# Mutating an antibody Fv against a CHAP domain-containing protein

The target, a CHAP domain-containing protein from Gammaproteobacteria: MDVSKFSQLLAKITRTTSTQKCARSIRVALQSSGAKIQQHPVAASDWGNTLQKLGFTKIMPQFDRPQKGDIYIIKATSKHSYGHIAGYSGSDWVSDFKQRTYDVYKDKKVTYEYYRLPN

The starting Fv, with heavy (H:) and light (L:) chains each numbered sequentially: VH: EVQLVESGGGLVQPGGSLRLSCAASGFNFGTYDMNWVRQAPGKGLEWVSYIHRTGSDIYYADSVKGRFTISRDNAKNSLYLQMNSLRAEDTAVYYCARERYTPTSPDNGRSFEYWGQGTLVTVSS VL: DIVMTQSPLSLPVTPGEPASISCRSSQSLEDEFDYNNLDWYLQKPGQSPQLLIYLADDRASGVPDRFSGSGSGTDFTLKISRVEAEDVGVYYCMQSYNLYTFGQGTRLEIK

The two are predicted to dock like this:
């Protein structure tokens, strides 16, 4: 999987509001960058194992120092049953839209999982 | 300390052009989205234009679309507004404004947290 | 286009008394993450605007707790629990749901 291509594809998303397709947008960008994904969950919350099968390592959140190609997940909550997933383009966190910041849920009592592709 | 200083205002005839500058200091300019907001004398605030921190996304108010061009030079910590085909209704004080958020911020929203002092543009025969 | 309407447009107050300013939008400002994308700004005489309230009810840094914001959807209110002389100026609401639109302003004056 080509991290530079993944980051460039994320940077091309210019939409500023969600279409509720965050997992699909990340999947399409990953596949277009050479990731081989045969089966995947619907809910963003469940993507951890899929990312690890692609070679990503789960690490402590690095929101203060994100790198191109980093992916994070917000685990499902009672209000947001699918959770959320976004990738870092080098300048923005991007899901199905270009986010203002990583912290998109109003309820701040959420669990983050953070993934990085090792060199 | 965060500072935003506008310059380039002045008197210009209808149909003329001006280029406004906003010099930024005291923060990492390249990590912030920027806006221009104007205020006609004795009137309220009107949003004019937005530019993304990388320069990739740009939006304009309908009243200026096609006549004004926003740009930024992150190496020079500067925001610009090129104003062409000026009209009397463009007479205003022009403010540059910094949005509150960066990709690493835990806070959300699109608020104008810091404003410059403004520069006056007068379009008059 | 989203239209923002403030009332009253002029608000004379006695120092020490409460004040309330209304802002109504032509469309809901609530997004899919449950935020209300509405800010309040104060422009004191001869000064640039300053942020008071963001996301409908969050106070900006350094803003006194006598200022509070409330509301959701299309109806929003800024309250000042006890008006002080330094609160004089023009108050603007602004929507940031779709680009940016300011209300027409409310001039608060000491009578």
């Amino acid at each position: 999987m080509d991290v530079s291509k993944f980051s460039q594809l994320l940077a091309k998303i210019t939409r500023t509001t969600s279409t509720q397709k965050c997992a699909r947008s990340i999947r399409v960008a990953l596949q277009s960058s050479g990731a081989k994904i045969q089966q995947h969950p619907v809910a963003a919350s469940d993507w951890g194992n899929t990312l690890q099968k692609l070679g990503f390592t789960k690490i402590m959140p690095q929101f203060d120092r994100p790198q191109k190609g980093d992916i994070y997940i917000i685990k499902a909550t009672s209000k947001h049953s699918y959770g959320h997933i976004a990738g870092y383009s080098g300048s923005d966190w991007v899901s199905d839209f270009k986010q203002r910041t990583y912290d998109v849920y109003k309820d701040k009592k959420v669990t983050y999982e953070y993934y990085r592709l090792p060199n | 300390e965060v500072q935003l200083v506008e310059s380039g205002g002045g008197l210009v005839q209808p149909g003329g052009s001006l280029r406004l500058s906003c010099a930024a200091s005291g923060f990492n300019f390249g990590t912030y989205d920027m806006n221009w907001v104007r205020q006609a004398p004795g009137k309220g605030l009107e949003w004019v234009s937005y530019i993304h921190r990388t320069g990739s996304d740009i939006y304009y108010a309908d009243s200026v679309k096609g006549r004004f061009t926003i740009s930024r030079d992150n190496a020079k910590n500067s925001l610009y507004l090129q104003m062409n085909s000026l009209r009397a209704e463009d007479t205003a004080v022009y403010y540059c404004a910094r949005e509150r958020y960066t990709p690493t911020s835990p806070d959300n929203g699109r608020s104008f947290e810091y404003w410059g002092q403004g520069t006056l543009v007068t379009v008059s025969s | 286009d989203i239209v923002m309407t403030q009332s009253p447009l002029s608000l004379p107050v006695t120092p020490g008394e409460p004040a309330s300013i209304s802002c109504r939008s032509s469309q809901s400002l609530e997004d899919e993450f449950d935020y209300n994308n509405l800010d309040w700004y104060l422009q004191k005489p001869g000064q640039s605007p300053q942020l008071l309230i963001y996301l409908a009810d969050d106070r900006a840094s350094g803003v006194p707790d006598r200022f509070s914001g409330s509301g959701s959807g299309t109806d929003f209110t800024l309250k000042i629990s006890r008006v002080e002389a330094e609160d004089v100026g023009v108050y603007y609401c602004m929507q940031s749901y779709n680009l940016y639109t300011f209300g027409q302003g409310t001039r608060l004056e000491i009578k």

All structures here are predicted, and every binding outcome is computed from them rather than measured.

## 1. Design at H:103 and H:110

Introducing P to E at H:103 and R to G at H:110, both in CDR-H3, is predicted to impair binding greatly. Originally, H:P103 grazes target W93 and R100 (unprefixed residues are the target's), while H:R110 rests against R100 despite their like charges. The variant cannot be placed reliably, leaving the cause unclear, and the start remains the running best.

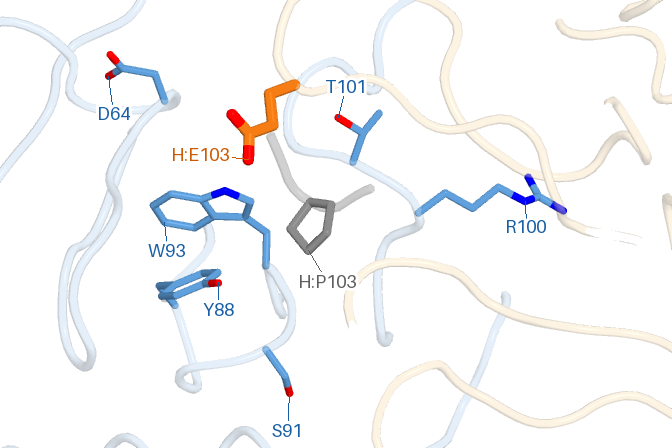
P to E at H:103 near W93 and R100, overlaid on the earlier pose, with the old side chain gray, the new orange and target residues blue. Dashes in these pictures mark polar contacts in a single prediction; the text goes by what most predictions agree on, which may be fewer bonds.

## 2. Design at H:52 and L:37

With H to S at H:52 and N to D at L:37, engagement likely fades. In CDR-H2, H:H52 lies against D92 and hydrogen-bonds to it; serine appears too short to reach. Heavy-chain contacts with S91 and T101 also vanish. Neither residue at L:37 makes lasting contact.

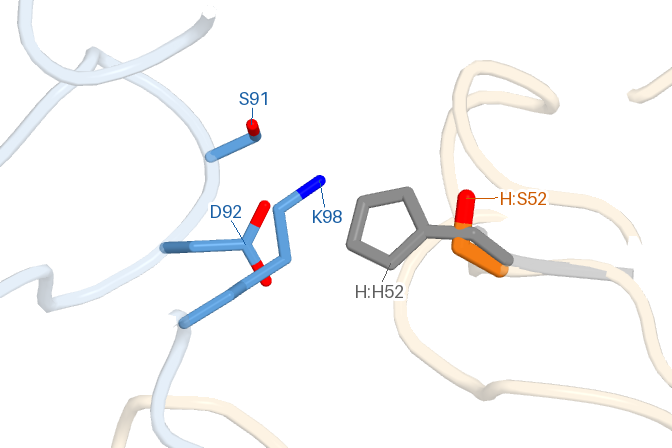
H to S at H:52, with S91, D92 and K98.

## 3. Design at L:33 and L:37

Under F to Y at L:33 and N to K at L:37, predicted affinity holds about steady. Tyrosine keeps the CDR-L1 ring against F97, V104 and Y105 and adds hydrogen bonds to H84 and the K106 backbone, while L:K37 stays clear. Lost CDR-H3 contacts with P66 and T101 may offset the gains. The running best stands.

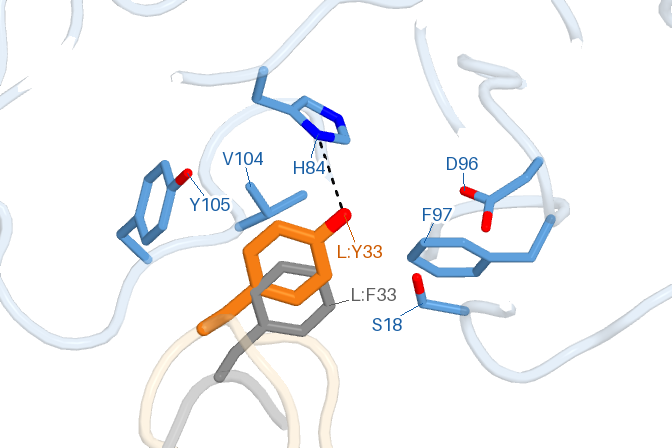
F to Y at L:33, with H84, F97, V104 and Y105.

## 4. Design at L:32 and L:35

Our model suggests that E to R at L:32 with Y to N at L:35 greatly enhances recognition. Glutamate touched S18 and bonded to its backbone; the longer arginine hydrogen-bonds to S18 and H84 and lies along Q20. Asparagine trades tyrosine's bonds to Y105, K106 and K108 for one to the V104 backbone. H:N108 also reaches V104 and L:D57 pairs with K106, perhaps because the smaller residue allows a closer approach. This pair is carried forward.

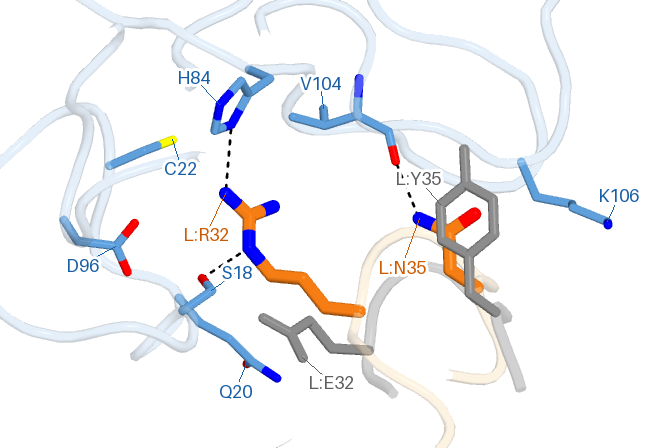
E to R at L:32 and Y to N at L:35, with S18, Q20, H84, V104 and K106.

## 5. Design at H:52 and H:106

Against the running best, H to M at H:52 with P to I at H:106 is predicted to give a far poorer binder. Methionine leans on K98 and, like serine, forfeits the D92 hydrogen bond. Both residues at H:106 only skim the target, though losing proline may loosen CDR-H3.

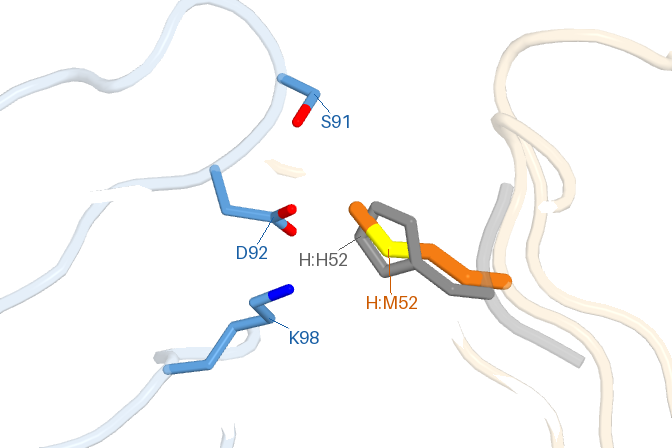
H to M at H:52, with D92 and K98.

## 6. Design at H:54 and L:32

Predicted binding strength with T to G at H:54 and R to E at L:32 seems lower than for the running best. The restored glutamate retains S18 and Q20 but loses H84, and may be repelled by nearby D96. Glycine removes only a glancing contact with S91, although it could also make CDR-H2 more flexible.

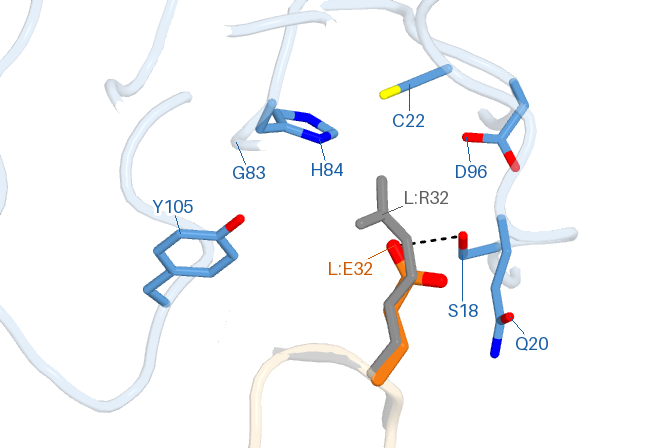
R to E at L:32, with S18, Q20, H84 and D96.

## 7. Design at H:102 and L:35

Introducing T to D at H:102 and N to K at L:35 is predicted to impair binding. Lysine still touches K106, now placing like charges together, and both L:35 and H:N108 lose their bonds to the V104 backbone. Aspartate gives up threonine's faint contact with R100 and T101.

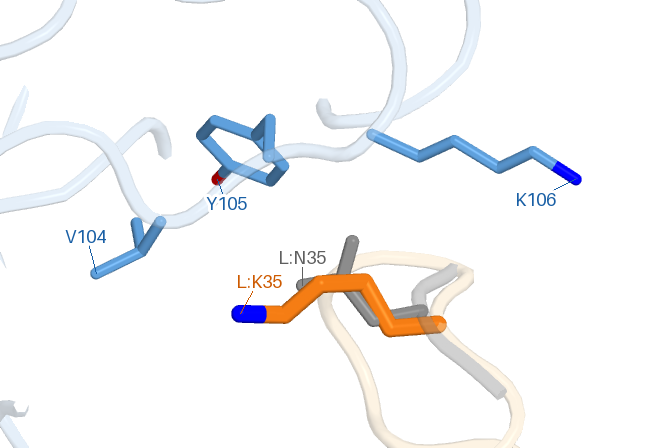
N to K at L:35, with V104, Y105 and K106.

## 8. Design at L:33 and L:97

With F to A at L:33 and Y to F at L:97, engagement likely fades sharply, and no dependable complex emerges. L:F33 sat against S18, H84, F97, V104 and Y105, a largely hydrophobic patch that alanine can hardly cover. In CDR-L3, where L:Y97 touched T17, only a hydroxyl is removed, making alanine the likelier cause.

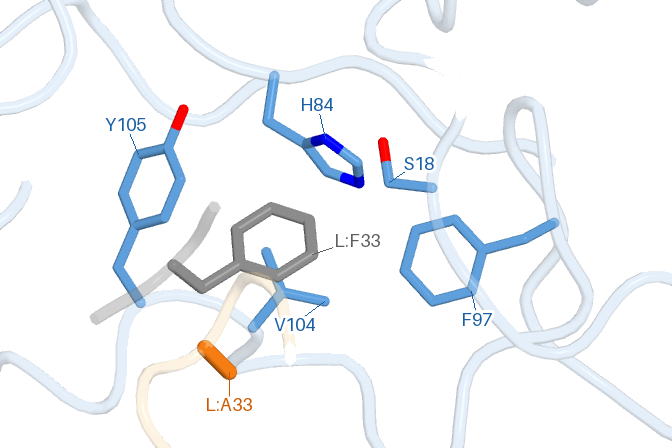
F to A at L:33, with H84, F97, V104 and Y105.

## 9. Design at H:108 and L:34

Under N to Y at H:108 and D to K at L:34, predicted affinity goes down steeply. Tyrosine rests on T101 and V104 without asparagine's bond to the V104 backbone. L:D34 formed a salt bridge with K79 and a hydrogen bond with H80; lysine loses both and brings positive charge toward K79 and K106.

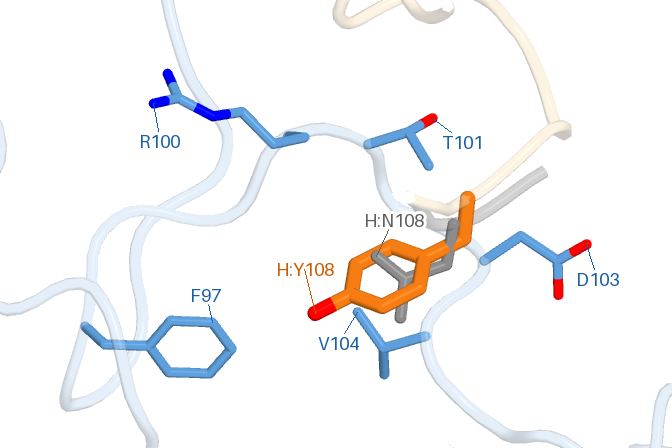
N to Y at H:108, with T101, D103 and V104.

## 10. Design at H:104 and L:32

Our model suggests that T to P at H:104 with R to G at L:32 severely hinders recognition. Proline loses threonine's close fit against F63, D64 and P66, and may distort CDR-H3. Glycine has no side chain to replace arginine's bonds to S18 and H84. Either loss could be responsible.

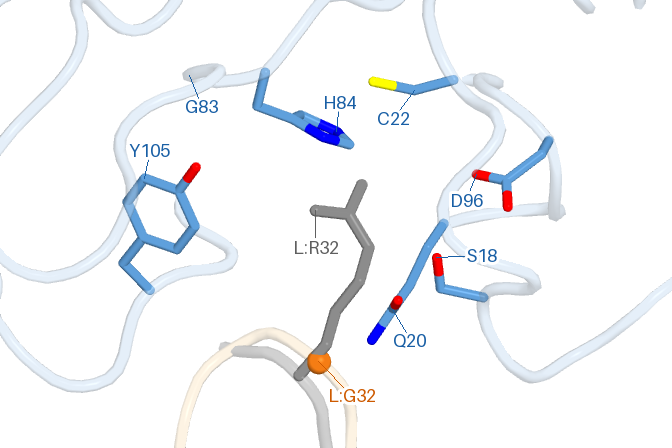
R to G at L:32, with S18, Q20 and H84.

## 11. Design at H:103 and H:107

Against the running best, P to R at H:103 with D to G at H:107 is predicted to give a better binder. Where proline merely brushed the surface, arginine takes over the D92 salt bridge from H:R53 and lies against R100 despite their shared charge. Glycine keeps the backbone bond to T101 and adds one to D103, plausibly helped by flexibility and the removal of an acid near an acid. Both mutations enter the running best.

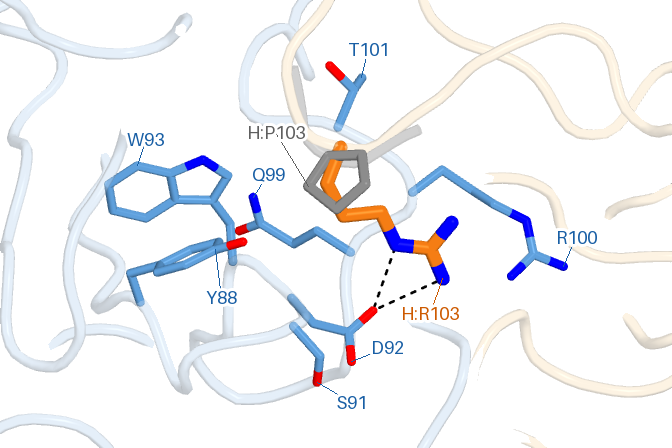
P to R at H:103, with D92, Q99 and R100.

## 12. Design at H:107 and L:35

Predicted binding strength with G to N at H:107 and N to Y at L:35 seems far lower than for the running best. Asparagine at H:107 loses the backbone bonds to T101 and D103, and H:R103 lets go of D92 and R100. The returning tyrosine regains Y105 and K108 but surrenders the V104 bond.

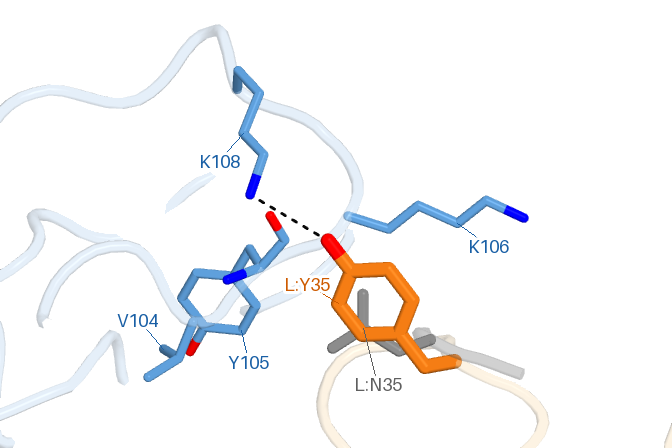
N to Y at L:35, with V104, Y105, K106 and K108.

## 13. Design at H:57 and H:105

Introducing D to E at H:57 and S to L at H:105 is predicted to impair binding. Glutamate preserves the CDR-H2 salt bridge to K98 and also touches T14, while leucine gains a backbone bond to T101. H:R103 slips off R100, but the contacts otherwise do little to explain the decline.

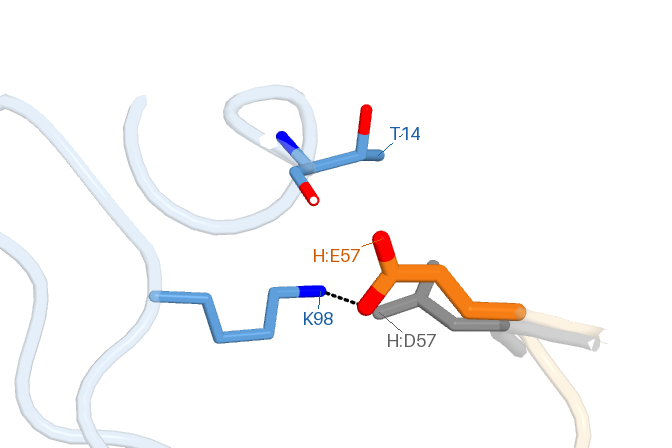
D to E at H:57, with T14 and K98.

## 14. Design at L:33 and L:97

With F to A at L:33 and Y to N at L:97, engagement likely fades sharply, again without a reliable complex. L:Y97 only grazes T17 in the running best, so the shared loss of the L:33 ring is the simplest explanation for designs 8 and 14.

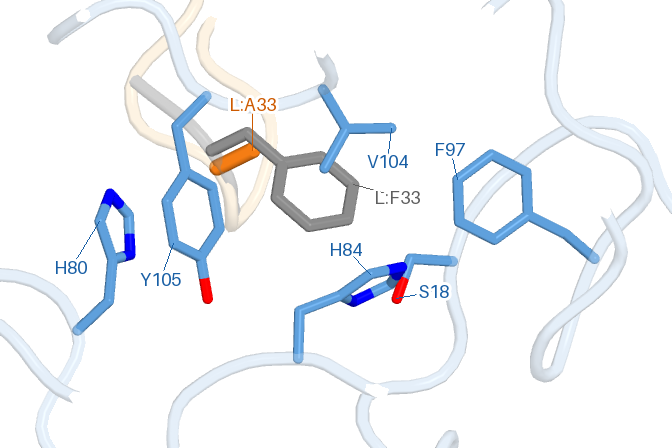
F to A at L:33, with H80, H84, F97, V104 and Y105.

## 15. Design at H:107 and H:110

Under G to V at H:107 and R to Y at H:110, predicted affinity holds roughly steady. Tyrosine removes a positive charge beside R100 and lies against both R15 and R100, as suits an aromatic ring among arginines. Valine, however, loses glycine's backbone bonds, and H:R103 disengages from D92 and R100. The effects may cancel, and neither mutation is kept.

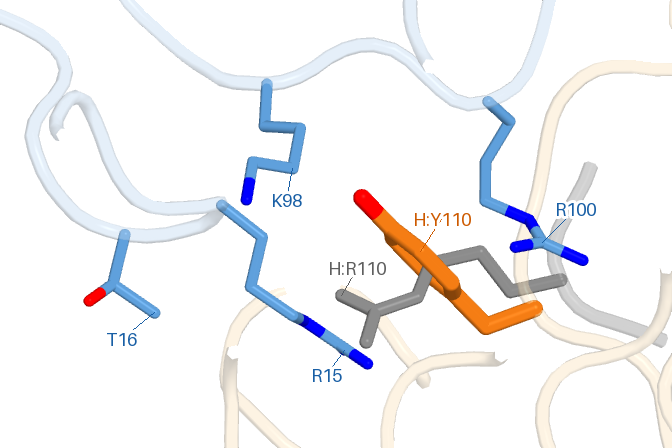
R to Y at H:110, with R15 and R100.

## 16. Design at H:53 and H:110

Our model suggests that R to S at H:53 with R to Y at H:110 enhances recognition. Tyrosine again meets R15 and R100, now with H:G107 intact, while H:Y59 gains R15 and the H:Y101 backbone bonds to R100. Serine abandons arginine's contact with S91, and L:R32 loses its H84 bond. Tyrosine plausibly drives the gain, though it is never tested alone. This becomes the running best.

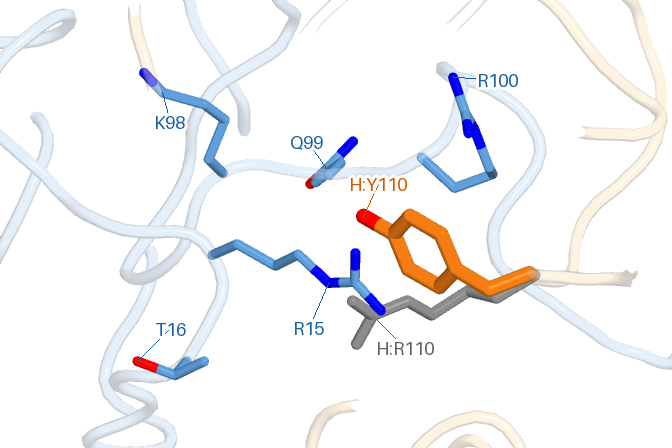
R to Y at H:110, with R15, T16 and R100.

## 17. Design at H:102 and L:33

Against the running best, T to H at H:102 with F to P at L:33 is predicted to give a far poorer binder, with no trustworthy placement. H:T102 only skimmed R100 and T101. Proline removes the aromatic ring at L:33 and lacks a backbone NH, which may disrupt the main-chain bond with K106.

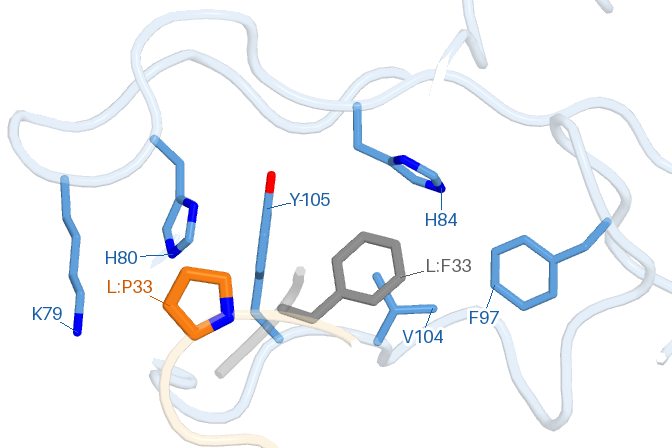
F to P at L:33, overlaid on the earlier pose, with H84, F97, V104 and Y105.

## What the predictions favor

The overall best is design 16, which combines the mutations of designs 4, 11 and 16 and is predicted to bind far better than the start, with a confidently modelled interface.

Its sequence: VH: EVQLVESGGGLVQPGGSLRLSCAASGFNFGTYDMNWVRQAPGKGLEWVSYIHSTGSDIYYADSVKGRFTISRDNAKNSLYLQMNSLRAEDTAVYYCARERYTRTSPGNGYSFEYWGQGTLVTVSS VL: DIVMTQSPLSLPVTPGEPASISCRSSQSLEDRFDNNNLDWYLQKPGQSPQLLIYLADDRASGVPDRFSGSGSGTDFTLKISRVEAEDVGVYYCMQSYNLYTFGQGTRLEIK

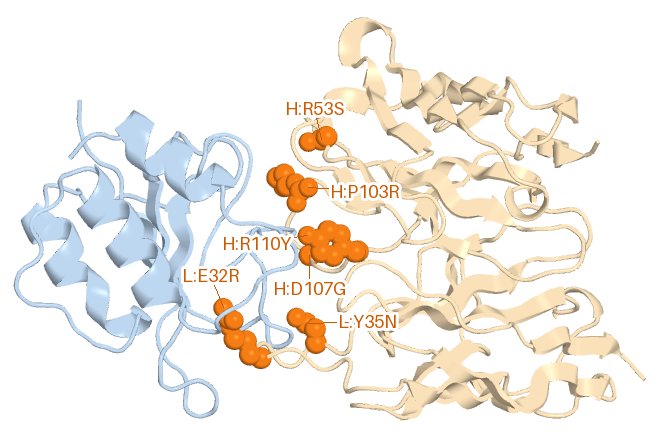
The final complex, with the target pale blue, the binder pale orange and side chains differing from the start as orange spheres.

Because mutations come in pairs, individual preferences remain inferences. In CDR-L1, the predictions favor an aromatic ring at L:33 against H84, F97, V104 and Y105. Around it they favor arginine at L:32 near S18 and D96, an acid at L:34 for K79, and a compact asparagine at L:35 for the V104 backbone.

In the heavy chain, they favor histidine at H:52 and arginine at H:103 for D92, aspartate at H:57 for K98, and threonine at H:104 against P66. Glycine at H:107 and asparagine at H:108 bond along the target's T101 to V104 stretch, while tyrosine at H:110 suits R15 and R100.

The predictions argue against removing the L:33 ring, placing lysine at L:34 or L:35 near the target's lysines, giving up the H:52 hydrogen bond, or enlarging H:107 and H:108 at the cost of their bonds to the target.